# A nanobody against 5-carboxymethyl-2-hydroxymuconate Delta-isomerase

The target, the isomerase from Pseudoalteromonas: MPHFILEHSANLPIETEALVSQVQQFACACGLFDPTSVKTRAVAFEHFQLGDGKQGFIHLQIHMMAGRTLEQKQMLTEGALKLLLAKVGEHFALSVHCYDLLSDIYRKN

The starting nanobody: QVQLVESGGGLVQAGGSLRLSCAASGYTSSIVWMGWYRQAPGKERELVAGITATGDYTYYADSVKGRFTISRDNAKNTVYLQMNSLKPEDTAVYYCAALTSSSGYEYYWGQGTQVTVSS

Predicted structure:
């Protein structure tokens, strides 16, 4: 059921649709999720300020059901970070974090 | 219980090729993903390649892109790792892994097969 949410500056050097597709591909192939349940999307920020002087940013939020180990979560976030770095390079501030959802309070159709 | 049986490991000279196989059996839930991890002595285990059951999505570690190819047999829950242009750095124990669909997503491991690449 995971949600992959790309929050990013509007100045990416790659088409956002292509980035979404590549994040979806990673999510489906990383071995942690049923591919049919993966949902990936992006939102661009036109107004932003960065303390480190980078050109722009990508922050990837991964919301997933609890139950993965710390090692699995580290593999997930590190792998996603490497993907982002390969796509936009070192002049962008990049970060990834995953969040556990509780099944007892999660609902979907 | 899901059981994963690897084969195809061995000794090979640098620049050579090997093909690993992993056959899954004993599953009661659908297998949704299979892949290969490797672990060299003194290093952390890393995901090398993965493929979804449909074959629609594949993953490769950067260190193996362009040299390794993962594929699956549509009729069986069997995956292959074709390893070309092997380097001494590829020396490791290679583990097959599988993810089944269930409420908890059960993750299964093979026993591992040794790949040794000599210079």

Residues are numbered sequentially along each chain, not by an antibody scheme. All structures and binding effects here are computed predictions, and experiments might show something different.

The site centres on a helical stretch of the target, Q25 to C30, and the loop from G31 to D34 that leads to P35. In the starting nanobody, CDR1 lays W33 over the end of the helix and V32 against target D34 and P35. CDR2 meets the helix with Y57 and Y59, and P35 with T52. From CDR3, L99 rests on target L32 and F33, and Y105 on R68. The framework reaches target C30, E71 and M75.

Each mutant is made from the current lead, the best design so far, and compared with it.

## Around target D34 and P35

T52→I replaces a CDR2 threonine that rests on target P35. The mutant is predicted to bind worse, and the starting design remains the current lead. No reliable pose emerges, so contacts cannot explain the loss.

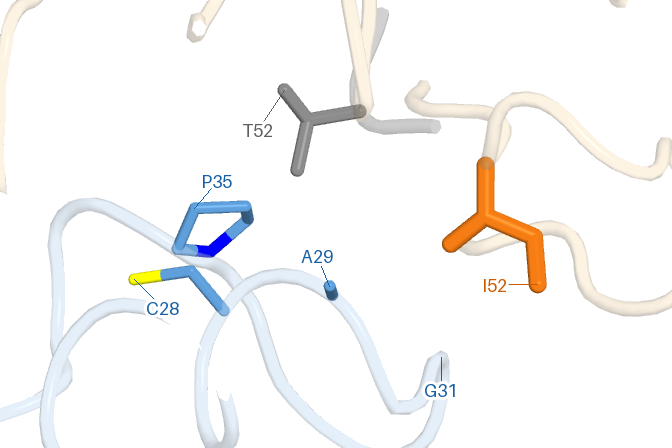
T52→I near target C28, A29, G31 and P35, with the old side chain gray, the new one orange and target residues blue. Each close-up shows one of several predicted models, with close polar atoms joined by dashes; the text follows the consensus of the predictions, so the two can differ.

S101→K lengthens a CDR3 residue that only grazes target D34. This mutation is expected to help, and it is carried forward. The lysine lies against D34 and forms a salt bridge with it, a pairing of opposite charges that probably drives the gain. Nearby, binder Y105 gains contact with target F33 and a hydrogen bond to the D34 backbone, while binder Y107 bonds to the backbone of target G31.

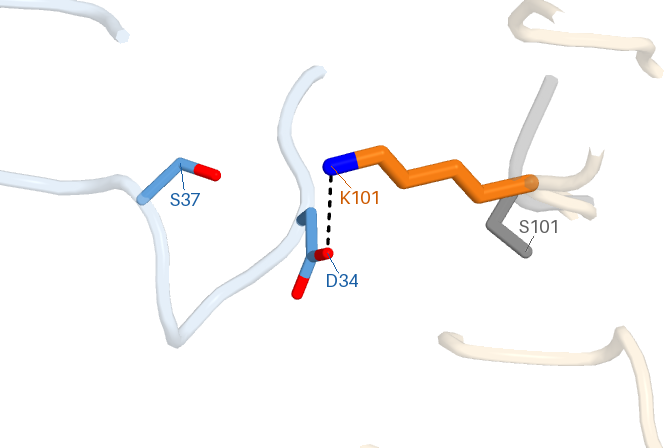
S101→K beside target D34 and S37.

## CDR2 along the helix

T58→G removes a side chain from a CDR2 position in marginal contact with target A29. The mutant is predicted to bind far worse and cannot be placed with confidence. So faint a contact hardly accounts for this; glycine may instead loosen the backbone that holds binder Y57 and Y59.

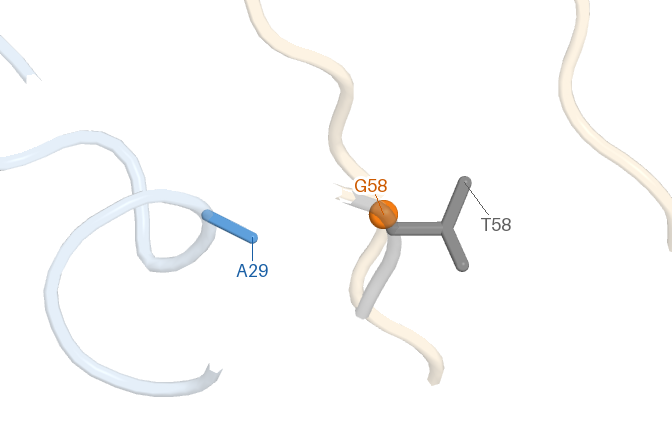
T58→G beside target A29.

Binder Y57 lies across target Q25, C28 and A29, and Y57→H gives it a smaller, more polar ring. The change is expected to hurt greatly. The resulting pose is uncertain, but histidine plausibly covers the helix less well.

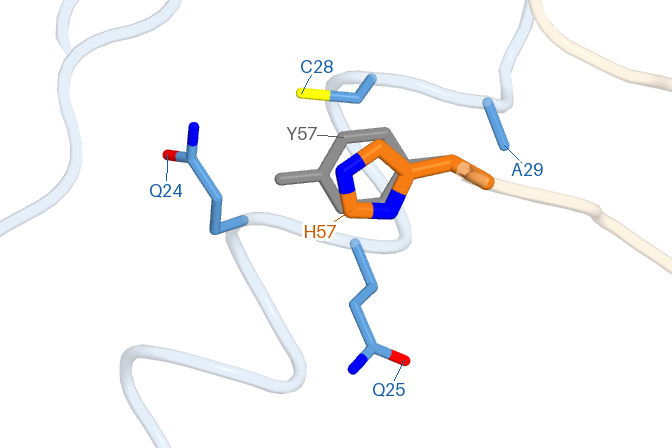
Y57→H laid onto the earlier design's pose, with target Q24, Q25, C28 and A29.

## The helix end and adjoining loop

Y105→W enlarges the CDR3 ring that touches target F33, D34 and R68 and hydrogen-bonds to the D34 backbone. Binding is predicted to be much worse, with no dependable pose. The indole may be too bulky for the space beside the target loop.

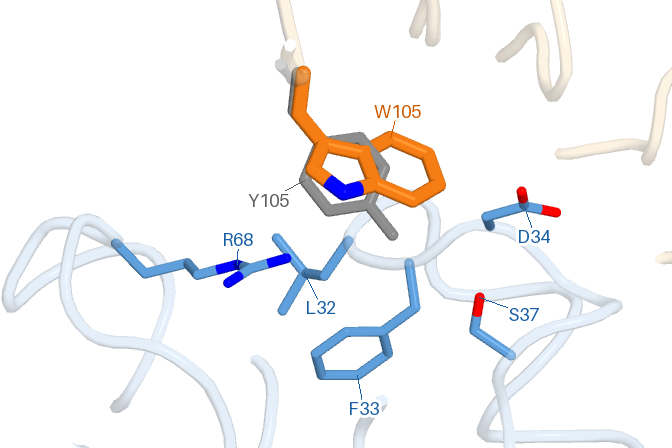
Y105→W superimposed on the earlier design's pose, near target F33, D34 and R68.

In CDR1, W33 covers target A29, C30 and G31 and hydrogen-bonds to the A29 backbone. W33→Q, which substitutes a flexible amide, is expected to hurt badly. The complex is left poorly defined. Glutamine can donate a hydrogen bond, but presumably cannot replace the broad, flat ring.

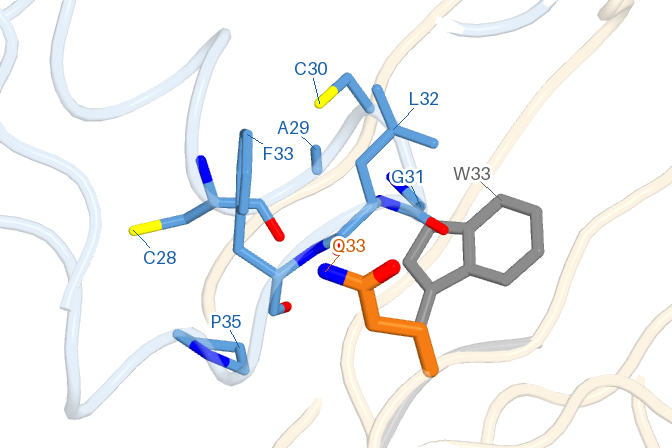
W33→Q laid onto the earlier design's pose, with target C28 through F33 and P35.

T52→S takes a methyl group from the binder threonine on target P35. Predicted binding is about the same, and the current lead keeps threonine. Serine still rests on P35, suggesting that the methyl adds little here.

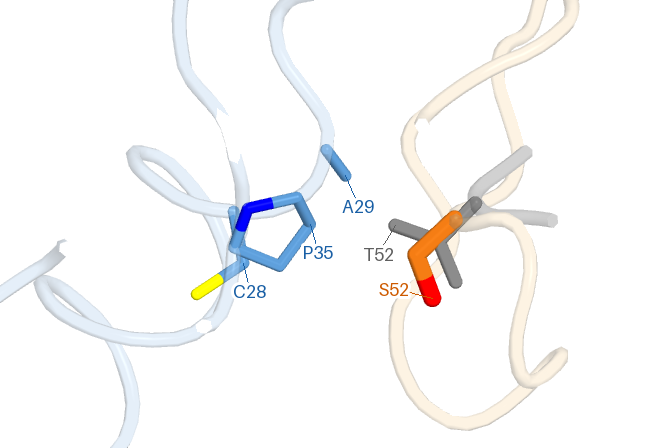
T52→S near target C28, A29 and P35.

Y105→L puts a smaller, aliphatic side chain in place of the binder tyrosine that contacts target F33, D34 and R68 and bonds to the D34 backbone. This mutant is predicted to bind far better and becomes the current lead. Leucine retains only the F33 contact. Elsewhere, binder V32 settles against target P35 and binder T52 against C28, while binder Y57 leaves A29 and K101 loses its packing against D34, though not the salt bridge. The contacts alone do not explain so large a gain, but a compact hydrophobic residue may let the nanobody seat better than either aromatic ring allows.

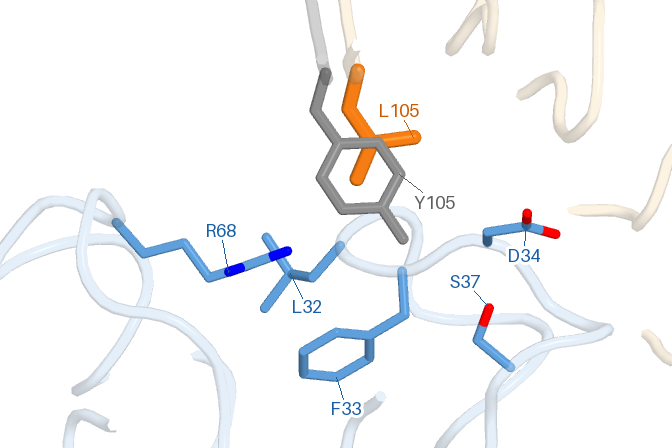
Y105→L among target L32, F33, D34, S37 and R68.

## CDR1 and CDR2 opposite P35

V32→P places proline where a CDR1 valine sits against target P35. The mutation is expected to hurt severely. Proline only brushes P35, and its constrained backbone may also disturb the neighbouring binder W33.

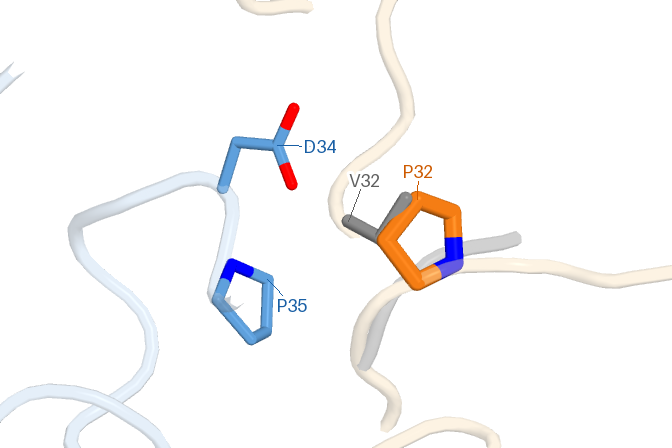
V32→P opposite target D34 and P35.

T52→I is now made in a lead carrying K101 and L105, where the threonine touches both target C28 and P35. The mutant is predicted to bind better, and isoleucine is kept. It holds those contacts and adds target A29, apparently filling a small nonpolar patch. The same mutation is expected to hurt in the starting design, so its value depends on context; the CDR3 mutations may have brought position 52 to where a larger side chain fits.

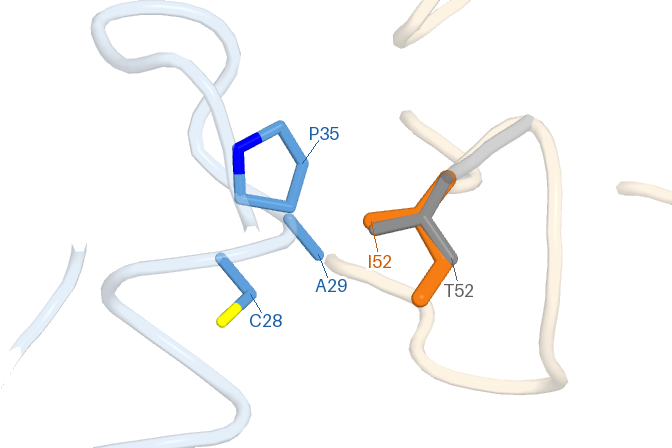
T52→I with target C28, A29 and P35.

## CDR1 and CDR3 over A29 to D34

W33→K puts a positive charge in place of the binder ring that covers target A29 to G31 and bonds to the A29 backbone. Far worse binding is predicted. The nanobody adopts a different pose, with lysine hydrogen-bonded to the backbone of target L12, which suggests that the ring helps hold it at the original site.

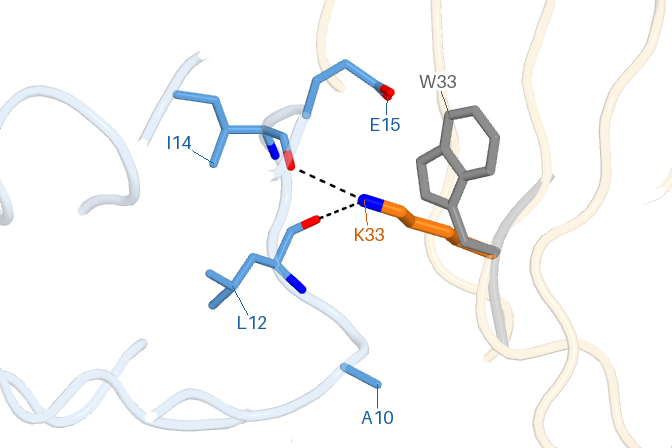
W33→K with the old binder laid onto the new pose, near target A10, L12, I14 and E15.

In the current lead, L99 only skims target G31, L32 and F33. Enlarging it through L99→F is expected to hurt a great deal. The phenylalanine does meet target F33, but the pose shifts and binder L105 loses both F33 and D34. The new ring seems to win its contact at that residue's expense.

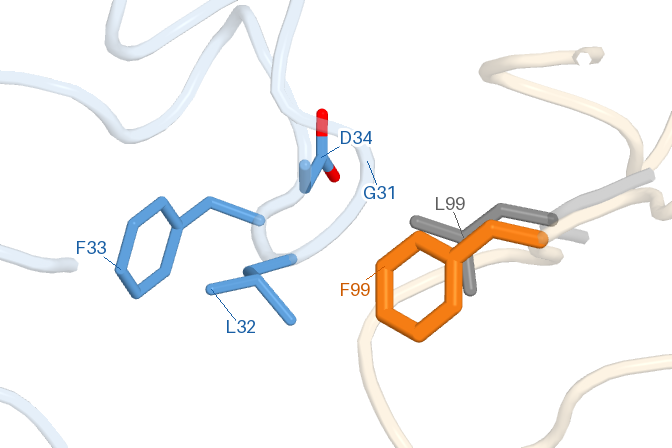
L99→F beside target G31, L32, F33 and D34.

W33→Y offers a smaller aromatic ring where the binder tryptophan spans target A29 to G31 and bonds to the A29 backbone. The mutant is predicted to bind worse. Tyrosine covers the same residues but lacks the hydrogen bond. Taken with glutamine and lysine, this suggests that an aromatic face preserves the pose and the indole NH adds further grip.

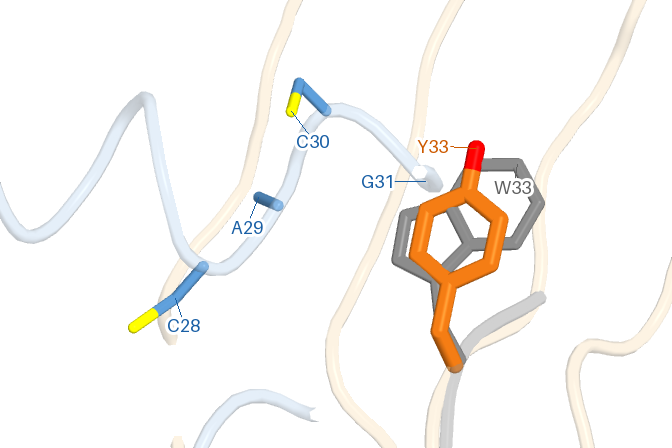
W33→Y over target C28, A29, C30 and G31.

K101→S restores the original serine in place of the binder lysine that forms a salt bridge with target D34. The reversion is expected to hurt greatly. Serine hydrogen-bonds to D34, binder V32 gains contact with it, and binder D62 forms a salt bridge with target K82. These additions do not compensate, which supports the inference that a positive charge beside D34 matters.

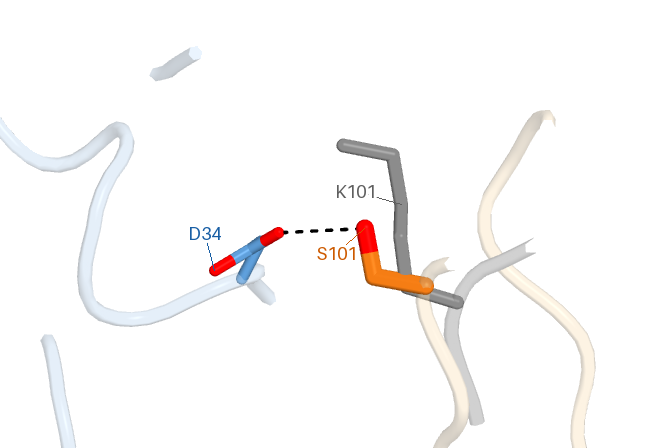
K101→S beside target D34.

## CDR2 beside C28 and A29

Y57→G strips away the binder ring lying on target Q25 and C28. This mutant is predicted to bind worse. Glycine makes only a glancing contact with target A29, so lost coverage of the helix is a likely cause. The contacts do not show why histidine, tested in an earlier lead, costs more.

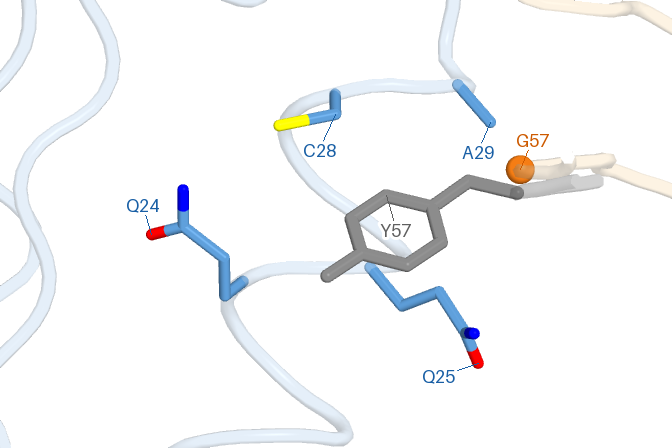
Y57→G along target Q24, Q25, C28 and A29.

G50→L adds a branched side chain to a CDR2 glycine that just reaches target A29. The prediction is much worse binding, and the current lead stands. No trustworthy pose is found; there may be no room for leucine so close to the helix.

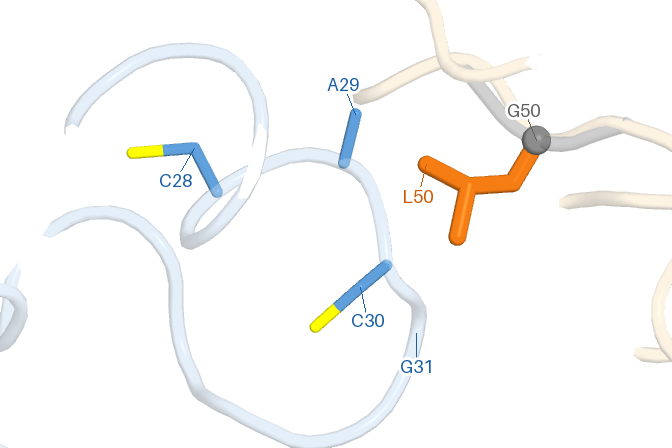
G50→L overlaid on the earlier design's pose, with target C28, A29, C30 and G31.

## The interface as a whole

The best design carries T52→I/S101→K/Y105→L. It is predicted to bind far better than the starting nanobody, and its interface is modelled with confidence.

Its sequence: QVQLVESGGGLVQAGGSLRLSCAASGYTSSIVWMGWYRQAPGKERELVAGIIATGDYTYYADSVKGRFTISRDNAKNTVYLQMNSLKPEDTAVYYCAALTKSSGLEYYWGQGTQVTVSS

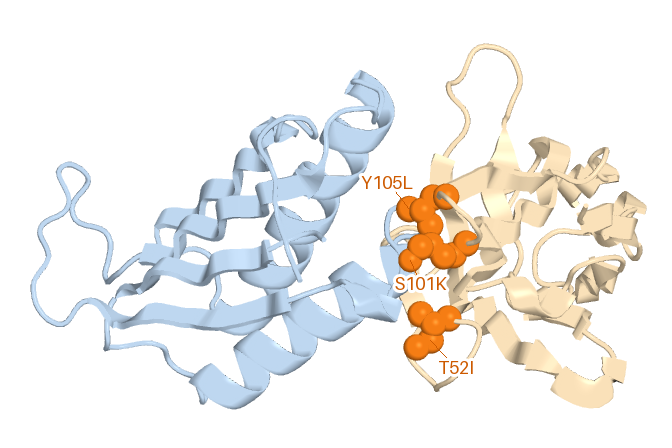
The whole final complex, with the target pale blue, the binder pale orange and the side chains of T52→I/S101→K/Y105→L as orange spheres.

The predictions favor a binder that covers the end of the target helix with aromatic and nonpolar side chains. Tryptophan at 33 supplies both a broad face and a hydrogen bond to the target's A29 backbone. Tyrosine suits 57, alongside the untested Y59, and valine at 32 rests on target P35. Isoleucine at 52 spans target C28, A29 and P35, but is favored only in the design that already has both CDR3 mutations.

At the target loop, the predictions favor lysine at 101 to pair with D34 and a compact hydrophobic leucine at 105 against F33, with binder Y107 bonding to the G31 backbone. They disfavor added bulk at 50, 99 and 105, proline at 32, glycine at 58, histidine or glycine at 57, and loss of either the indole at 33 or the positive charge at 101.